Nanobody design against pyridoxamine 5'-phosphate oxidase

The target is pyridoxamine 5'-phosphate oxidase from Pontimonas, or possibly one domain of it: MDTSSDSPVTELTTEECWQLLASHEVGRLATTAGGVLDIFPITYVVDNESLVFRTGPGTKLVELTINENVAFEIDHYDDREGYSVVLHGHAQQLDTMSEVDQAKTLGIPDLFPTERPRVVRINPTHITGRRFRRS

The starting nanobody, numbered sequentially along the chain: QVQLVESGGGLVQAGGSLRLSCAASGYTDSLSAMGWFRQAPGKEREGVAAMYLLSGITLYADSVKGRFTISRDKGKNTVYLQMDSLKPEDTATYYCAAREGGYGEIRKVHWGQGTQVTVSS

This is the structural model for those sequences.
């Protein structure tokens, strides 16, 4: 389905979803482990059709190690348009020295600082997006 | 299928030690990580320790770091949680969890039934 200026809501292409993800620096990460559902903001960068972010060591990283399945979301709304992108994927801690060193060059924003951060990559399995225009 | 059986829980005085075991059986070649969670009455379940089975990398919650050690018996697909310097706040039901690796979009997680640890003053 292509996008049309006559439609109130259109589906975004995969390429458009990645362009919008790359234009944001904060999104919402949803996680679950042992029946506990949580959502929290992260700062991230897009790297080669994946997301990379920092998180603190401790309980949340232990939980992500066991349940890698995550969802991630960004959205925008202004007087001209709104859009959202939802991504599902697997969270993976970068744990080799080469991976960690390369992640340092990505420039992940430090808007939510944490002590002794670890670097996590979200490898996508599914991505969808929607856009609407205001008249 | 993968089955996980915990053992080693019990009652212990503060400052004491316990060693939990989690034996995995079934199609265990597909497992890529194992770990321990706990849930105290009235609280949410929380992660305690995890291990990547191939690399051996371990992770710990801050509240147990330096006191608890996760390890494994490679030949028997058993992971252990050595719990030293136990405190009353460590009282909880402890659950073993194991995550599959491999192909597919969904990575299955298996849970044990739990074993009770009670730390008295």
């Amino acid at each position: 389905m292509d996008t049309s200026s006559d439609s109130p809501v259109t589906e975004l292409t995969t390429e458009e979803c990645w362009q919008l993800l790359a234009s944001h620096e904060v999104g919402r990460l949803a996680t679950t482990a042992g029946g506990v559902l949580d959502i929290f903001p992260i700062t991230y960068v897009v790297d080669n059709e994946s997301l990379v972010f920092r998180t603190g060591p401790g309980t949340k990283l232990v939980e992500l190690t066991i349940n890698e399945n995550v969802a991630f979301e960004i959205d925008h709304y202004d007087d001209r348009e709104g859009y959202s992108v939802v991504l599902h994927g697997h969270a993976q801690q970068l744990d080799t020295m080469s991976e960690v060193d390369q992640a340092k060059t990505l420039g992940i924003p430090d808007l939510f600082p944490t002590e002794r951060p670890r670097v996590v990559r979200i490898n996508p399995t599914h991505i969808t997006g929607r856009r609407f225009r205001r008249s | 299928q993968v089955q996980l059986v915990e053992s080693g829980g019990g009652l212990v005085q503060a400052g004491g030690s316990l060693r939990l075991s989690c034996a995995a059986s079934g199609y265990t070649d597909s497992l890529s990580a194992m770990g321990w969670f706990r849930q105290a009455p009235g609280k949410e379940r929380e992660g305690v320790a995890a291990m990547y089975l191939l690399s051996g990398i371990t992770l710990y919650a801050d509240s147990v770091k330096g006191r608890f050690t996760i390890s494994r018996d490679k030949g028997k697909n058993t992971v252990y949680l050595q719990m030293d310097s136990l405190k009353p706040e460590d009282t909880a039901t402890y659950y073993c969890a194991a995550r599959e690796g491999g192909y597919g979009e969904i990575r299955k997680v298996h849970w044990g039934q739990g074993t009770q640890v009670t730390v008295s003053s």

All structures and binding outcomes described here are computed, and none is measured.

The first variant has glutamate in place of the binder's Tyr103, in CDR3, and is a better predicted binder than the starting design. Neither side chain keeps a steady contact with the target, so contacts do not explain the gain. This variant becomes the baseline, the best design so far, on which further replacements are made.

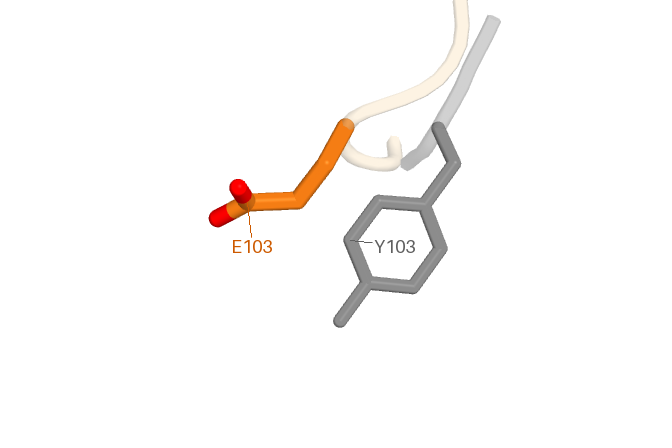
Glutamate in place of Tyr103, with no target residue near enough to draw; close-ups show old side chains in gray, new ones in orange and target residues in blue. Dashes in these pictures mark polar contacts in a single prediction; the discussion ignores those that don't recur across predictions.

With glutamine in place of Tyr52 in CDR2 and histidine in place of Arg107 in CDR3, computed binding goes up. Tyr52 rests against the target's Thr65, whereas glutamine only grazes Thr65, Gln93 and Asp95. At 107, a salt bridge to the target's Glu68 gives way to a hydrogen bond, and histidine, like arginine, lies against the target's His90. Neither replacement can be credited separately, and both enter the baseline.

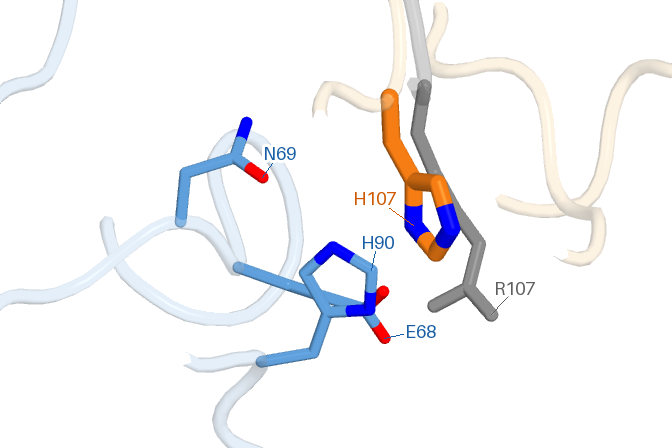
Histidine in place of Arg107, with target Glu68, Asn69 and His90.

Serine in place of both Ile57 in CDR2 and Ile106 in CDR3 leaves computed binding about the same. Ile57's packing against the target's Asp95 disappears, as does Ile106's faint contact with Asn69 and His90. The binder's His107 gains a hydrogen bond to His90, while backbone hydrogen bonds from binder Glu105 to His90 and from His107 to Asn69 are lost. The baseline is unchanged.

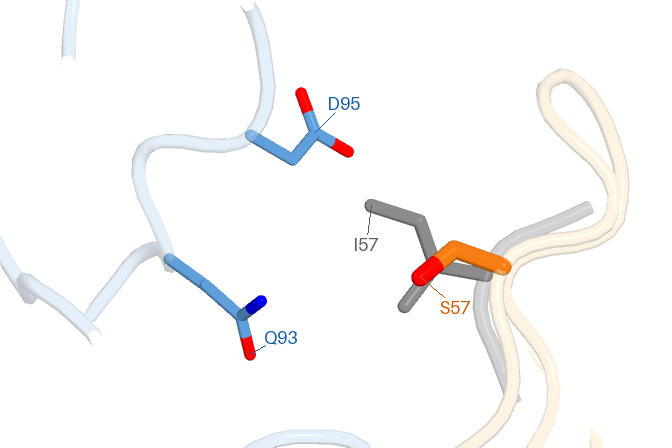
Serine in place of Ile57, with target Gln93 and Asp95.

Phenylalanine in place of Leu59, in CDR2, makes a poorer predicted binder. Leucine packs against Leu61 in a target helix, while the ring lies against Val62, Thr65 and Gln93 instead. The leucine pair may be a better hydrophobic fit than the broader contact of an aromatic ring. Leu59 stays.

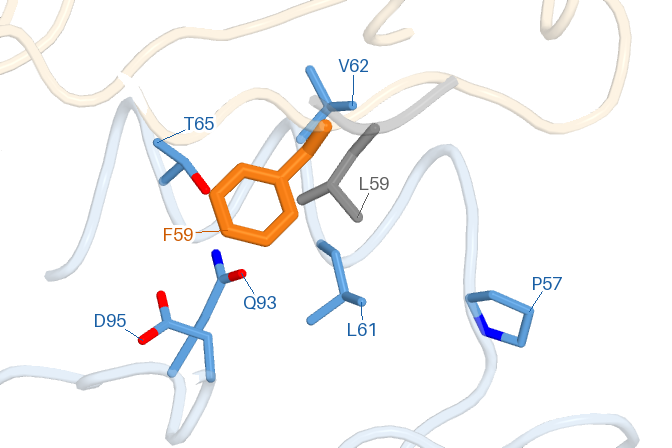
Phenylalanine in place of Leu59, with target residues including Leu61, Val62, Thr65 and Gln93.

When serine in place of Ile57 is the only replacement, the modelled interface holds roughly steady. Serine just brushes the target's Asp95, and the binder's Gln52 settles against Thr65. A hydrophobic side chain beside a charged aspartate probably contributes little. The baseline keeps isoleucine.

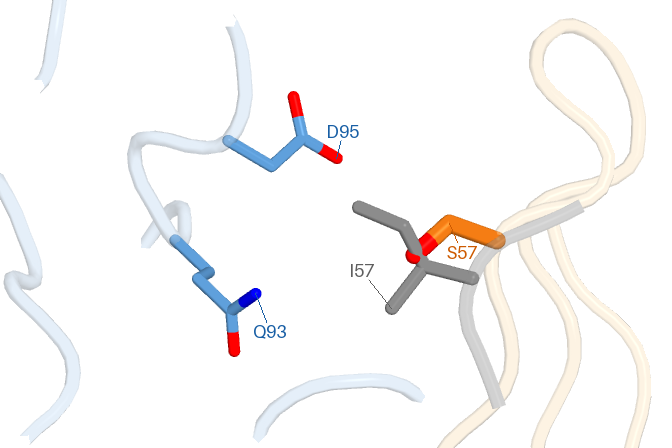
Serine alone in place of Ile57, with target Gln93 and Asp95.

With serine in place of Gly35 in CDR1 and threonine in place of Val109 in CDR3, computed binding goes down sharply. In the baseline, Gly35 lightly touches the target's Ile66, and Val109 packs against Ile66 and Asn67. The variant cannot be placed reliably on the target. Both replacements add a hydroxyl near a hydrophobic side chain, which may be unfavorable, but their effects cannot be separated. Neither is kept.

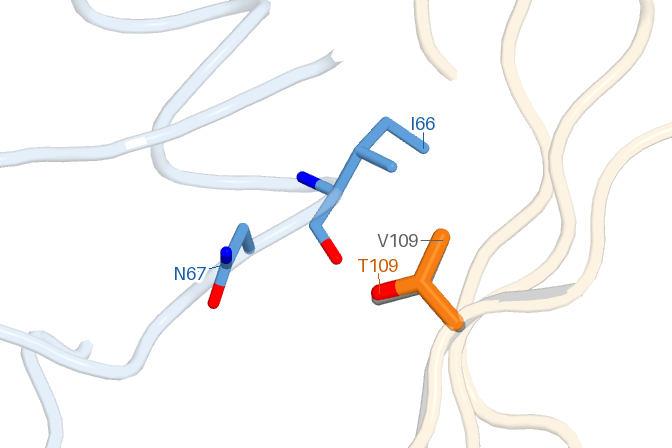
Threonine in place of Val109, overlaid on the earlier pose, with target Ile66 and Asn67.

Valine in place of Gly35 gives a much poorer predicted binder. It packs against the target's Thr65 and Ile66, and new contacts form between binder Ala97 and Ile66 and between binder His107 and Glu68. However, the binder's Ala50 loses Ile66, and the backbone hydrogen bonds from Glu105 and His107 disappear. The likely reading is that glycine leaves room for the target helix, and a side chain here disturbs its seating. Glycine is retained.

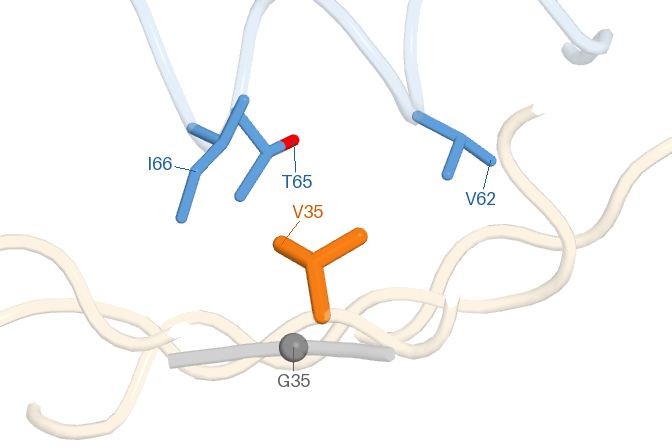
Valine in place of Gly35, with target Val62, Thr65 and Ile66.

The next variant has methionine in place of Leu59 and phenylalanine in place of Arg99, in CDR3. The modelled interface deteriorates greatly, and no dependable pose emerges. Arg99 normally forms a salt bridge with the target's Glu68, hydrogen bonds to the Thr65 backbone and packs against Ile66 and Glu68. Phenylalanine can make neither polar interaction, a plausible cause, although the change beside the target's Leu61 may also matter. Both replacements are dropped.

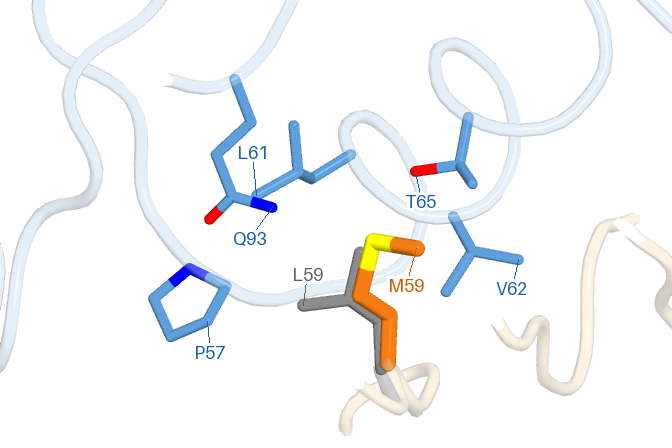
Methionine in place of Leu59, overlaid on the earlier pose, with target residues including Leu61, Val62 and Thr65.

Serine in place of Ile106 together with glutamate in place of Lys108, both in CDR3, makes computed binding go up. Ile106 only skims the target and Lys108 has no steady contact, and neither new residue has one. As in the earlier Ser106 variant, the binder's His107 gains a hydrogen bond to the target's His90, and the backbone bonds from Glu105 and His107 are lost. That shift brought no gain before, so contacts leave this one unexplained. Glu108 may be responsible, but it is not tested alone. The pair joins the baseline.

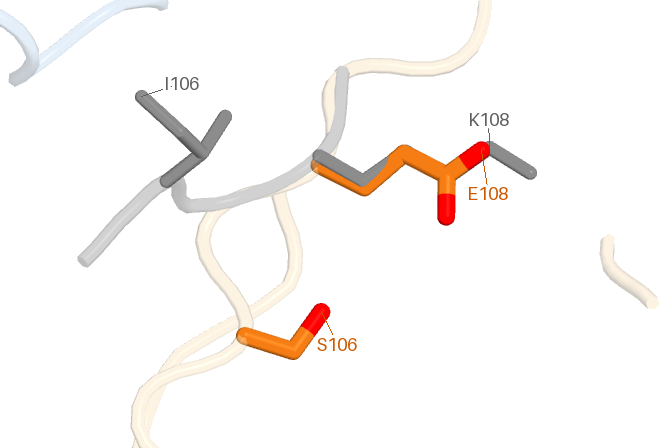
Serine in place of Ile106 and glutamate in place of Lys108, with the old binder overlaid on the new pose and no target residue near enough to draw.

With asparagine in place of His107, the design is a far poorer predicted binder. Asparagine keeps hydrogen bonds to the target's Glu68 and His90 and adds one to Asn69, but it packs against Glu68 instead of His90. Packing on His90, which both arginine and histidine provide, may matter more than extra hydrogen bonding. Histidine remains.

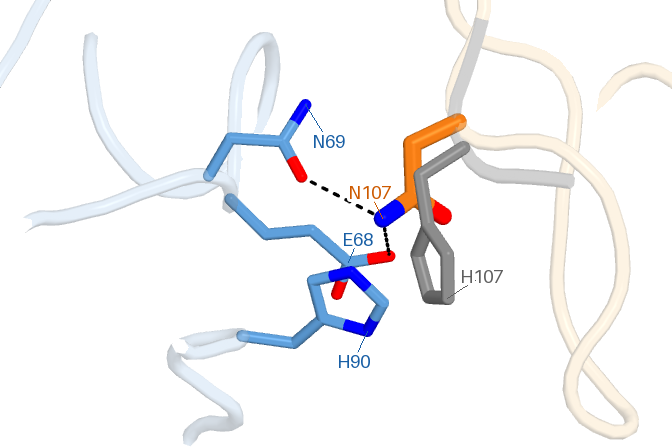
Asparagine in place of His107, with target Glu68, Asn69 and His90.

Leucine in place of Gly35, paired with lysine in place of Ser55 in CDR2, sends computed binding far down. There is no trustworthy pose from which to read new contacts. Ser55 only grazes the target's Asp95, and lysine's effect there is unknown. Crowding at Ile66 by leucine would fit the valine result. The baseline stands.

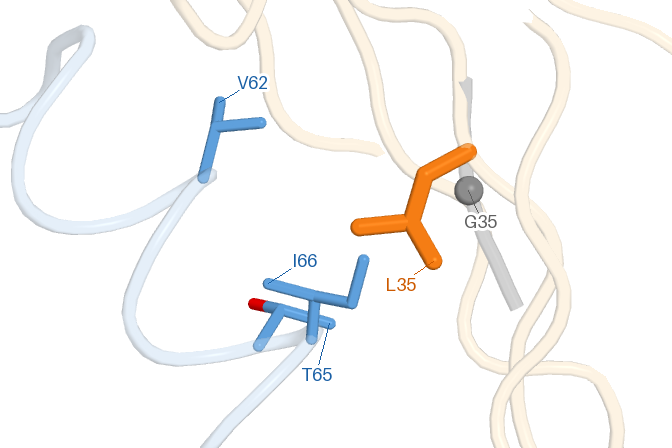
Leucine in place of Gly35, with target Val62, Thr65 and Ile66.

With arginine in place of Gly35 and lysine in place of His107, the modelled interface deteriorates severely, and the binder's position becomes uncertain. Arginine brings bulk and charge to the tight space by the target's Ile66. Lysine could in principle pair with Glu68, but lacks a flat group to lay against His90. Either could be at fault, and neither is carried forward.

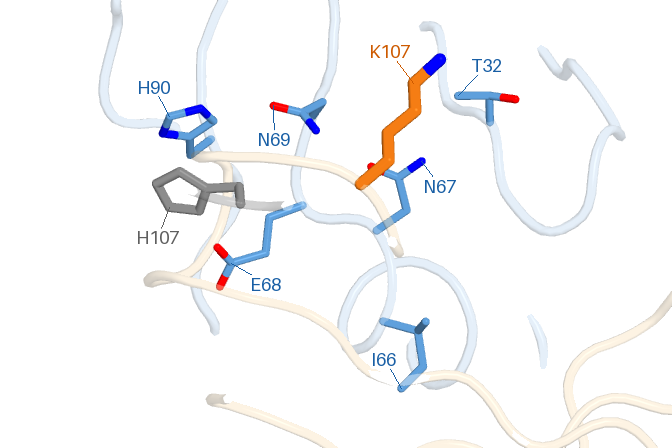
Lysine in place of His107, overlaid on the earlier pose, with target residues including Glu68, Asn69 and His90.

Asparagine in place of the binder's Ala33, in CDR1, yields a much poorer predicted binder. Alanine makes only slight contact with the target's Thr65 and Ile66. Asparagine packs against Thr65 and hydrogen bonds to its backbone, but the binder's His107 loses its hydrogen bond to His90. The larger side chain may shift the fit at a cost that its new bond does not repay. Alanine is kept.

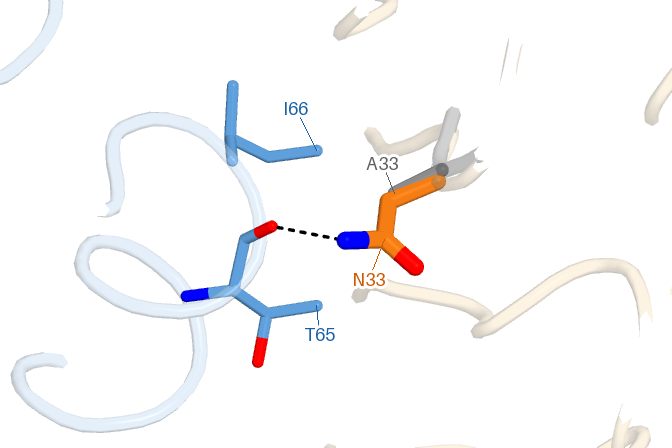
Asparagine in place of binder Ala33, with target Thr65 and Ile66.

For glutamate in place of the same Ala33, computed binding goes down steeply, with no reliable pose. Glutamate would put a longer, charged side chain beside the target's Thr65 and Ile66. Together with asparagine, this suggests little tolerance for larger polar groups here. The baseline is unaltered.

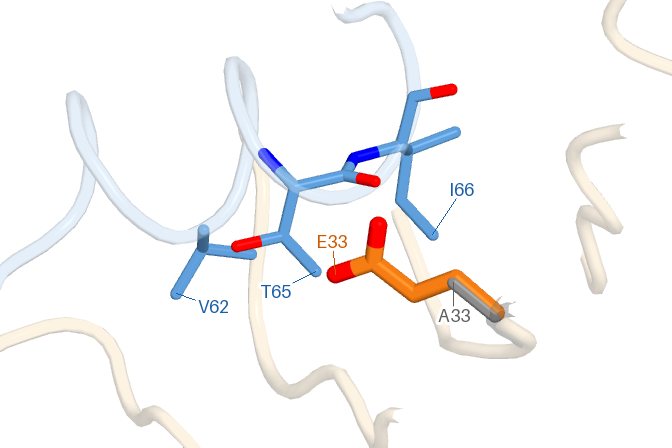
Glutamate in place of binder Ala33, overlaid on the earlier pose, with target Val62, Thr65 and Ile66.

Tyrosine in place of both Met34 in CDR1 and Leu59 makes the modelled interface deteriorate greatly. Position 34 hardly touches the target's Ile66 before or after. Tyr59 keeps the Leu61 contact, reaches Thr65 and Gln93, and hydrogen bonds to Asp95, while the binder's Gln52 gains contacts with Thr65 and Gln93. However, the backbone hydrogen bond from binder Gly47 to target Glu63 is lost. A ring at 59 may fit poorly even with Leu61 retained, or Tyr34 may strain the nanobody's core. Neither is adopted.

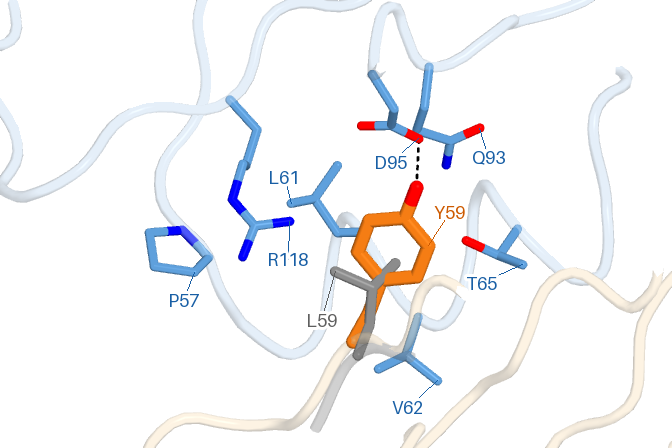
Tyrosine in place of Leu59, with target residues including Leu61, Thr65, Gln93 and Asp95.

A variant with isoleucine in place of Arg99 and glutamine in place of His107 is a far poorer predicted binder, and its placement is unresolved. Both original residues bond to the target's Glu68. Isoleucine cannot form the salt bridge, and glutamine may not reproduce the packing against His90, though the two effects are not separated. Both are discarded.

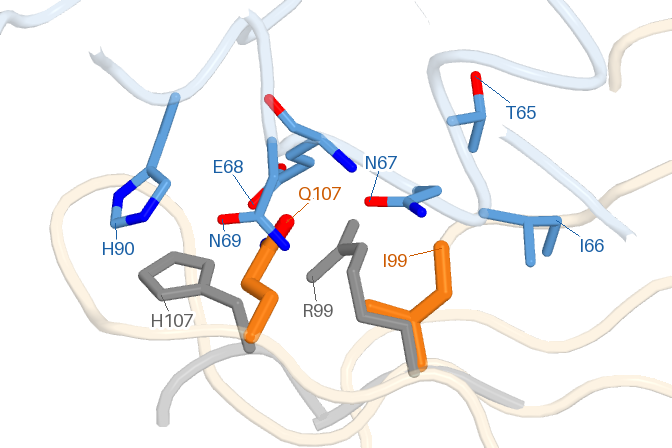
Isoleucine in place of Arg99 and glutamine in place of His107, overlaid on the earlier pose, with target residues including Thr65, Glu68 and His90.

The best design overall carries Gln52, Glu103, Ser106, His107 and Glu108. It is a far better predicted binder than the starting design, and its interface is modelled with moderate confidence.

Its sequence: QVQLVESGGGLVQAGGSLRLSCAASGYTDSLSAMGWFRQAPGKEREGVAAMQLLSGITLYADSVKGRFTISRDKGKNTVYLQMDSLKPEDTATYYCAAREGGEGESHEVHWGQGTQVTVSS

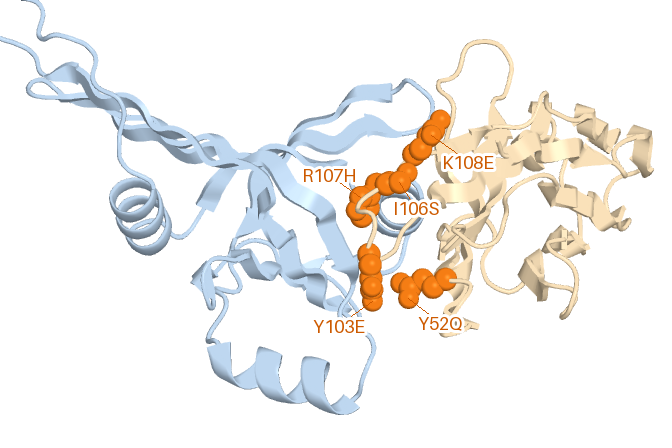
The final complex, with the target in pale blue, the binder in pale orange and side chains that differ from the start as orange spheres.

The predictions favor a binder that fits closely around the target helix bearing Leu61 to Ile66. The binder's Phe37, Ala50 and Val109 provide hydrophobic packing around Ile66, leucine at 59 meets Leu61, and the Gly47 backbone bonds to Glu63. Framework residues Glu44, Arg45 and Trp111 cover the target's Gly34 and Val36, although no variant tests them. At the target's Glu68, the favored partners are arginine at 99, so far replaced only alongside other changes, and histidine at 107, which also packs against and bonds to His90.

Away from these contacts, the predictions favor glutamate at binder position 103 and the Ser106 and Glu108 pair, and accept isoleucine or serine at 57. They favor keeping the binder's Ala33 and Gly35 small, and avoiding aromatic rings at 59, hydrophobic replacements at 99 and asparagine at 107. Added contacts at 33, 35, 59 and 107 repeatedly accompany poorer predicted binding, so preserving the fit against the helix appears to matter more than enlarging the interface.